The target is the bacterial Immunity protein 10, possibly a single domain of it: MAKVNFKANVSHASKNSKDNYYMVGFANDKYDVDNYILFQKPITLRTDDDPDADINGLYAECNGDQCYNQVKKIIMTNGKFEIEVSDSLITVDISNIKLNKRIIGYMKEIFGDLLELKLTKEIVNKA

The starting binder is a nanobody, numbered sequentially along its chain: DVQLQASGGGSVQAGGSLRLSCVASQNIISGGVAGWYRQVPGSQRERVALITFVGINYAGSVEGRFTISRDNAKNSIYLQMNNLKPEDSAVYYCRATFRGGYWGQGTQVTVSS

Predicted starting complex, target first:
């Protein structure tokens, strides 16, 4: 993946049991999507063997550049979402995104131990 | 082994309609980003219509005339093209990004005056 920095104005998090995936993502705009990052992970392991890809792993895509199982670490703060992938760093300004329990829950499900949350008590205490 | 096969192109007079289909050999279109791009010789491939995780996006030049849809049960993506113009003439390519990045081989659309 290329080194990318952008500001997100929309977010998405979902579980699709019919199609067997969790998905989270950020995009710059909902009508004119020039910059985005998305992540997908199977809810249950697939037995469909494709020898050229690990379809049971963590899928990541940023602006058309894709990878499987190459995300090393994700750090989320109050206004930043930082992704270490291979030898690259992707930084998303999420200061316009309202983080809620649903988004955080899906991130924990998808990223597991790769996710480091560095949220201040201000966000946690904001009711 | 995983393939996207685009079809439904052809020649039509201005004002006419065409429906493009893109069929996947496996379930690769149910999530992620799926859609259609087009290319005229000598130009970069341009975005036409995408189903994304935040919504459906159309290029401004086709908004109101083209409709994209996805049928997950048939592993298919469609592009209904109405009120076609000569400027819509191009090779149309489908793309799907669920479980990987895939391109179709393209289908030619030719709109004459």

All structures and binding effects here are computed from a model of the interface, not measured.

The nanobody sits against the target's strands and nearby loops. Its CDR2 residue Phe53 lies across a patch that includes target His12, Met23, Gly25, Phe26, Tyr36 and Leu38, and its Asn57 reaches the target loop at Tyr31 and Val33. Its CDR3 meets target Tyr21, Arg46, Glu61 and Gln66. This design is the first baseline, and only a predicted improvement replaces it.

## Round 1

Problem: Does Arg99Glu/Gly100Asn improve predicted binding over the baseline?

Solution: No, predicted binding declines. In CDR3, Arg99 lies against the like-charged target Arg46, and Gly100 grazes target Tyr59 and Gln66. Reversing the charge looks helpful, yet the variant has no reliable placement. The contacts do not explain why.

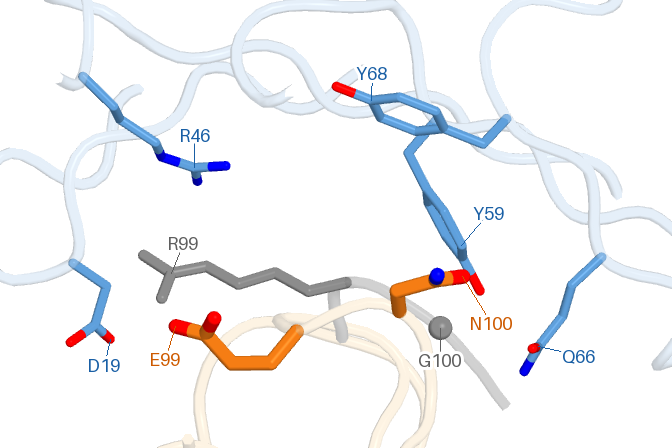
Arg99Glu/Gly100Asn near target Arg46, Tyr59 and Gln66, with old side chains gray, new ones orange and target residues blue. The close-ups each come from a single predicted structure, whose polar contacts are dashed; the text follows the consensus of the predictions, so the two can differ.

## Round 2

Problem: Is Asn57Ile/Phe98Arg predicted to bind tighter, looser or the same?

Solution: Looser, with an uncertain modelled fit. Isoleucine cannot make Asn57's hydrogen bond to the backbone of target Tyr31, and arginine removes the CDR3 ring resting on target Tyr21. Either could be responsible.

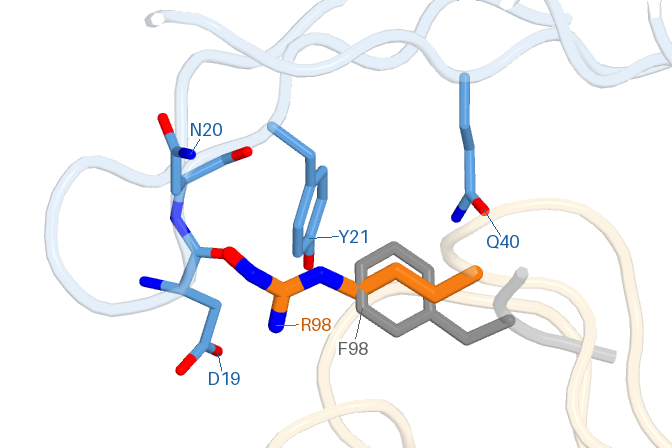
Phe98Arg with target Asp19, Tyr21 and Gln40.

## Round 3

Problem: Which way does computed affinity move with Gly32Ser/Phe53Ile?

Solution: Downward. Gly32, in CDR1, only brushes target Met23 and Gln40, whereas Phe53 covers a broad patch. Branched isoleucine may cover it less well than a flat ring, but the variant's position is unresolved and both swaps remain suspects.

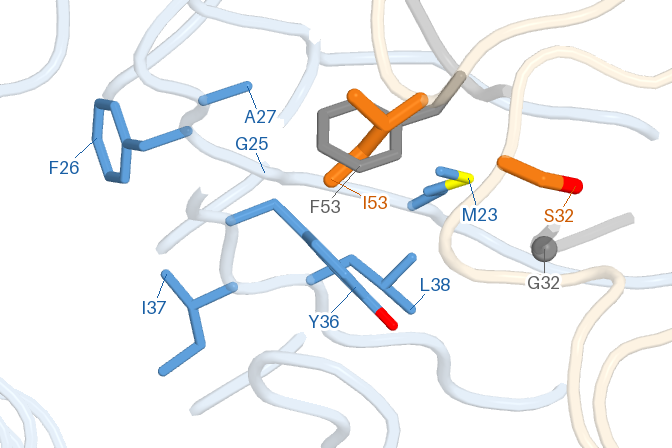
Gly32Ser/Phe53Ile with target Met23, Phe26, Tyr36 and Leu38.

## Round 4

Problem: Is Phe53Thr/Arg99Gln a predicted gain or loss?

Solution: Seemingly a loss, with no convincing docking. Glutamine removes the like charge beside target Arg46, but small, polar threonine probably leaves much of Phe53's patch bare. Their effects cannot be separated.

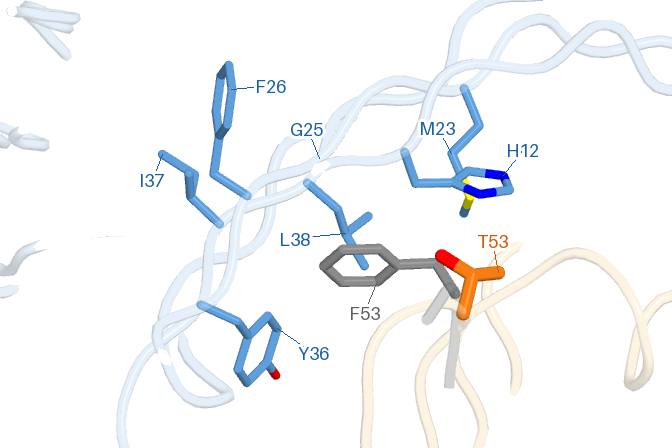
Phe53Thr with target His12, Met23, Tyr36 and Leu38.

## Round 5

Problem: Does Phe53Arg bind better than the baseline in the model?

Solution: No, modelled binding declines, and the nanobody finds no settled position. This lone swap shows that position 53 matters. A flexible, charged side chain probably suits the largely nonpolar surface around target Met23 and Leu38 poorly.

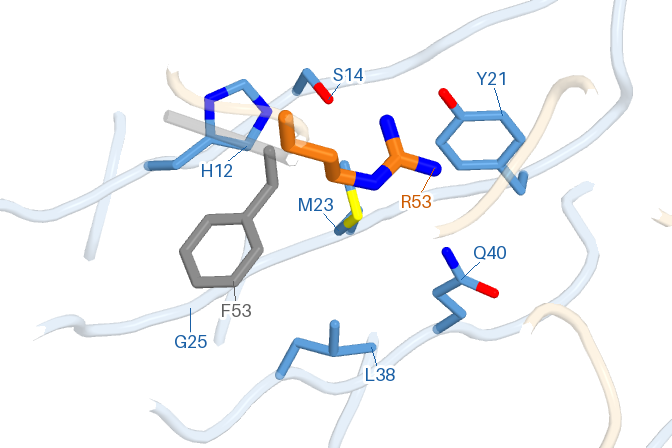
Phe53Arg laid onto the earlier design's pose, with target His12, Met23 and Leu38.

## Round 6

Problem: What is the computed verdict on Gly32Val/Arg99Glu: tighter, looser or the same?

Solution: Looser, and the complex is poorly defined. Valine may crowd the space near target Met23 and Gln40. Glutamate opposite target Arg46 again brings no net benefit, though it has not been tried alone.

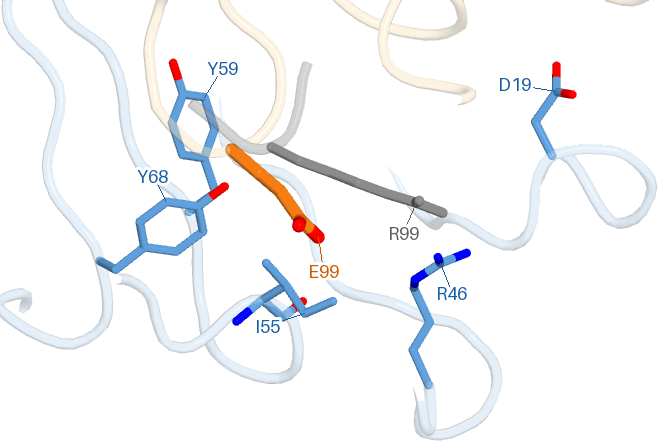
Arg99Glu laid onto the earlier design's pose, with target Asp19, Arg46 and Tyr59.

## Round 7

Problem: Where does predicted affinity go with Thr97Ile/Gly100Ile?

Solution: Downward, without a trustworthy structure. Thr97, in CDR3, hydrogen-bonds to target Glu61, and isoleucine has no hydroxyl to offer. Replacing Gly100 also adds bulk and may restrict the loop's shape.

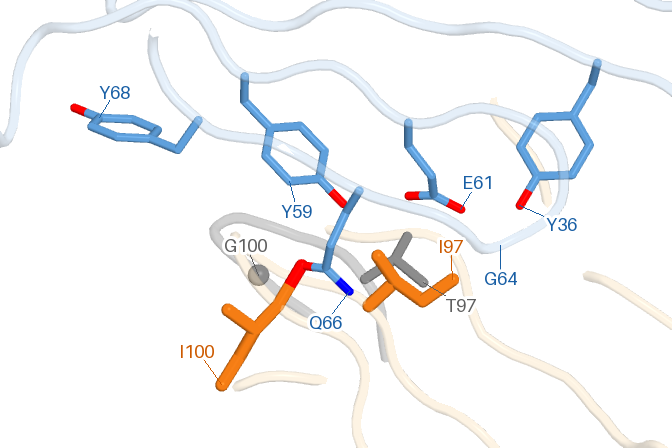
Thr97Ile/Gly100Ile with target Tyr59, Glu61 and Gln66.

## Round 8

Problem: Does the model count Phe53Asn as a gain or a loss?

Solution: Seemingly a loss, leaving the placement in doubt. Asparagine is neutral, so charge alone cannot explain the trouble at this position. Losing the ring's broad contact with the target strands is the likelier common cause.

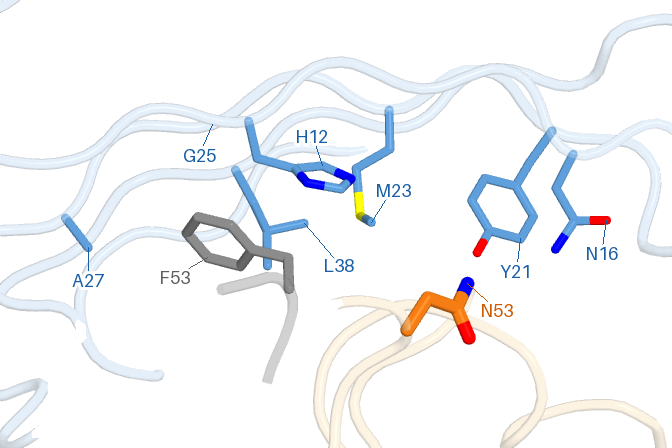
Phe53Asn laid onto the earlier design's pose, with target His12, Met23, Gly25 and Leu38.

## Round 9

Problem: Is binding expected to improve with Phe53Leu/Arg95Lys?

Solution: No, it is expected to decline, and no dependable fit emerges. Leucine stays nonpolar but lacks Phe53's flat face. Lysine stays positive but may miss the hydrogen bond from CDR3's Arg95 to the backbone of target Gly64.

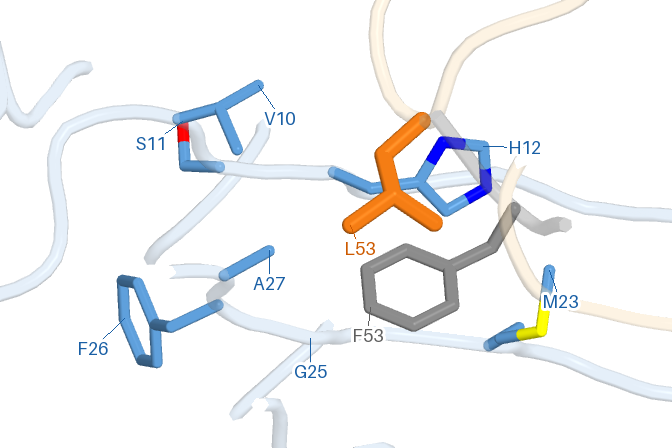
Phe53Leu with target His12, Met23, Gly25 and Phe26.

## Round 10

Problem: Does Asn57Ser make modelled binding tighter, looser or the same?

Solution: Much tighter, in the model. The hydrogen bond from this CDR2 position moves from the backbone of target Tyr31 to that of target Val33, while contact with that valine persists. The shorter polar side chain may let the nanobody seat better. Elsewhere, binder Arg99 gains a backbone hydrogen bond to target Gln40 and stops pressing against target Arg46. Ser57 joins the baseline.

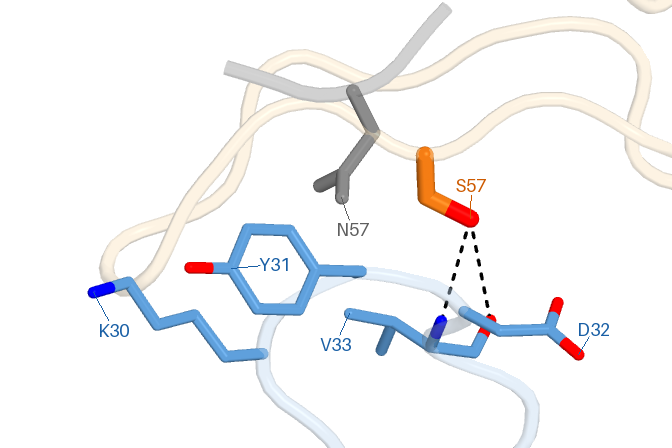
Asn57Ser with target Tyr31, Asp32 and Val33.

## Round 11

Problem: Which direction does computed affinity take with Phe53Leu/Gly100Arg?

Solution: Sharply downward, with no credible arrangement. The ring against target Phe26, Tyr36 and Leu38 is gone again, and a long, charged side chain replaces a glycine that skims target Gln40 and Tyr59. Both could contribute.

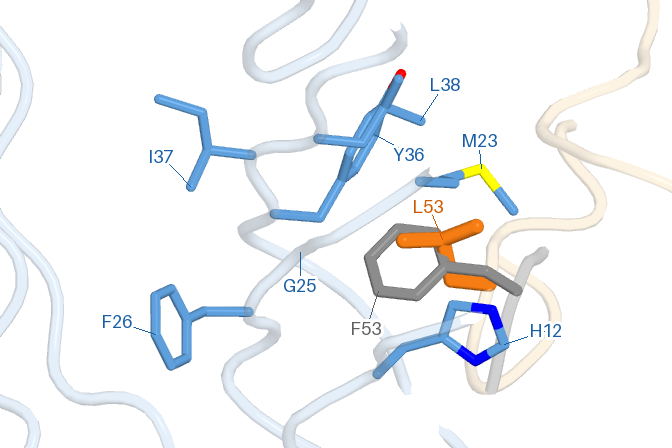
Phe53Leu with target His12, Phe26, Tyr36 and Leu38.

## Round 12

Problem: Would Thr52Leu/Phe98Asp be a gain or a loss for predicted binding?

Solution: Seemingly a large loss, with the docking unresolved. Phe98 rests against target Asp19 and Tyr21, so aspartate both removes a ring and risks repulsion. In CDR2, leucine may be too bulky where Thr52 meets target Val33.

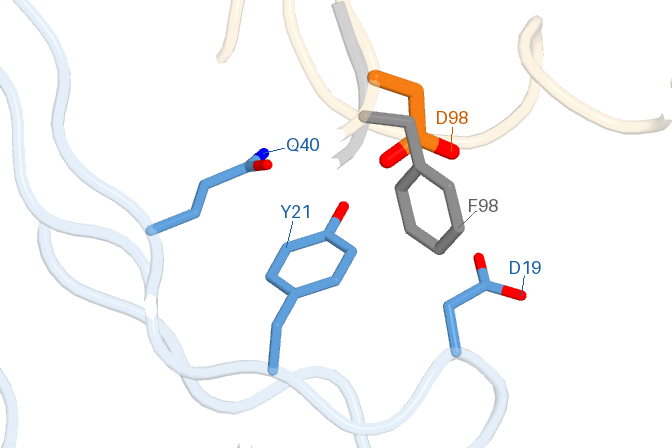
Phe98Asp with target Asp19, Tyr21 and Gln40.

## Round 13

Problem: Does Ile56Leu/Thr97Ser improve on the baseline's computed binding?

Solution: Yes, computed binding improves. Ser97 retains threonine's contact with target Tyr59 and hydrogen bond to target Glu61, suggesting that the methyl group is dispensable. In CDR2, Leu56 extends a light touch on target Lys30 and Tyr31 to Asp32 and Val33. These small differences do not clearly explain the gain. Both swaps carry forward.

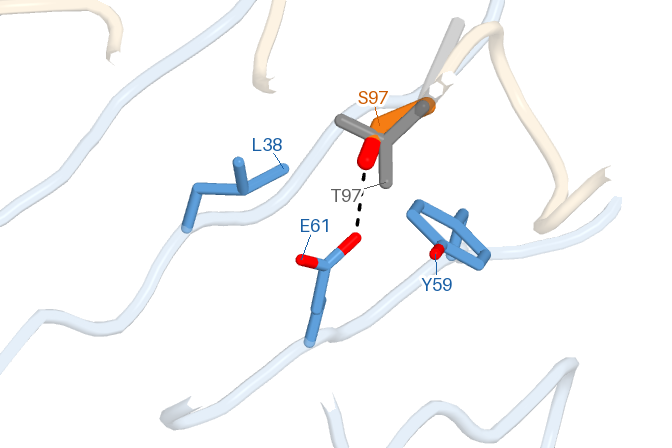
Thr97Ser with target Leu38, Tyr59 and Glu61.

## Round 14

Problem: Should Val33Trp/Arg95Asn bind tighter, looser or the same, by prediction?

Solution: Much looser, and the model cannot place it with confidence. Arg95 by now forms a salt bridge with target Glu61 and a hydrogen bond to target Gln66, and asparagine lacks its charge and reach. In CDR1, tryptophan may overfill the space where binder Val33 meets target Tyr36 and Leu38.

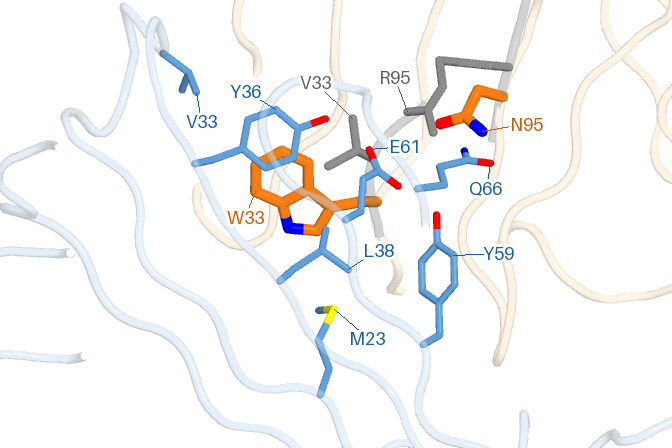
Val33Trp/Arg95Asn with target Tyr36, Leu38, Glu61 and Gln66.

## Round 15

Problem: How does modelled affinity shift with Gly31Lys/Phe98His?

Solution: Upward. Gly31, in CDR1, hardly reaches the target, whereas Lys31 lies along target Asp19 and Tyr21, forms a salt bridge with that aspartate and hydrogen-bonds through its backbone to target Gln40. His98 keeps a ring against target Tyr21 but gives up contact with target Asp19.

Elsewhere, binder Phe53 gains contact with target Met23, and binder Arg99 trades target Tyr21 for Gln40 and escapes the like charge of target Arg46. The salt bridge is a plausible contributor, but neither swap is tested alone. Both enter the baseline.

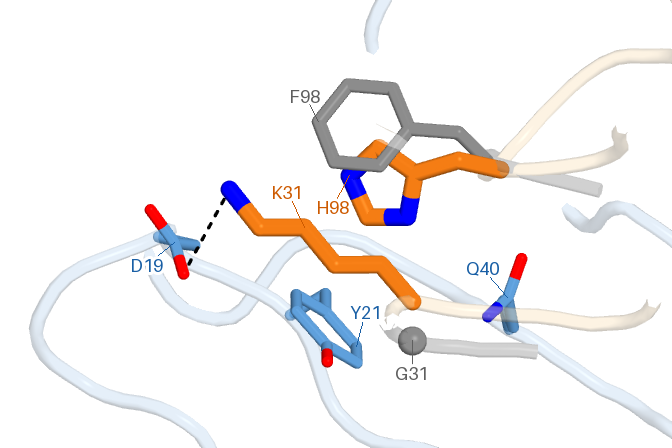
Gly31Lys/Phe98His with target Asp19, Tyr21 and Gln40.

## Round 16

Problem: Is Ser97Lys/Arg99Leu a computed gain or loss?

Solution: Seemingly a heavy loss, with no clear bound position. Lysine could pair with target Glu61 but may be too long for Ser97's place. Arg99 now lies against target Gln40 and Pro42 and hydrogen-bonds to the backbone of target Ile55, a bond leucine's side chain cannot make.

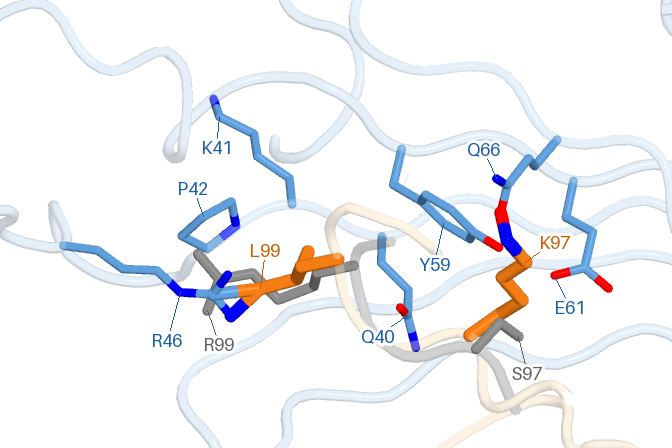
Ser97Lys/Arg99Leu with target Gln40, Pro42, Tyr59 and Glu61.

## The resulting design

The best design comes from round 15 and carries Gly31Lys/Ile56Leu/Asn57Ser/Thr97Ser/Phe98His: DVQLQASGGGSVQAGGSLRLSCVASQNIISKGVAGWYRQVPGSQRERVALITFVGLSYAGSVEGRFTISRDNAKNSIYLQMNNLKPEDSAVYYCRASHRGGYWGQGTQVTVSS

It is predicted to bind far better than the start, with a confidently modelled interface.

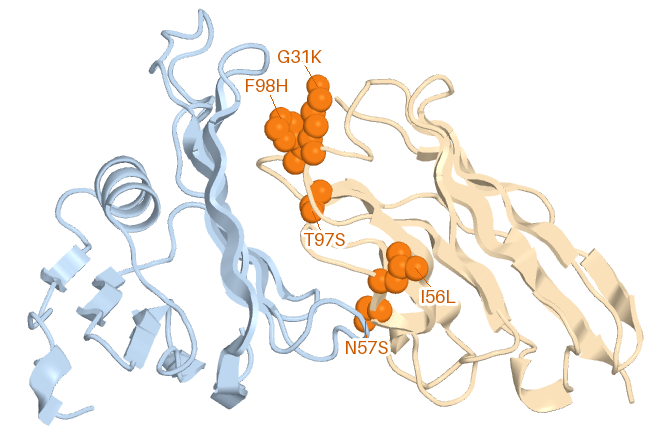
The final complex, with the target pale blue, the binder pale orange and side chains that differ from the start as orange spheres.

## What this target wants

The predictions favor an aromatic ring at binder position 53, spread across target Met23, Phe26, Tyr36 and Leu38. Every variant replacing it fares worse, including both single swaps. They also favor a small hydrogen-bonding side chain at binder position 57, facing the backbone of target Val33. Serine there is the only gain traced to a single swap.

The remaining preferences rest on paired swaps. On the binder, the predictions favor lysine at 31 opposite target Asp19, arginine at 95 and a small hydroxyl at 97 opposite target Glu61, and a ring at 98 against target Tyr21. Leu56 accompanies a gain and ends up in a backbone-to-backbone hydrogen bond with target Val33. Arg99 appears worth keeping despite its initially unfavorable neighbor.

The predictions discourage removing the ring at 53, putting arginine or aspartate at 98 and, more tentatively, enlarging the binder's Gly32, Val33, Thr52 or Gly100.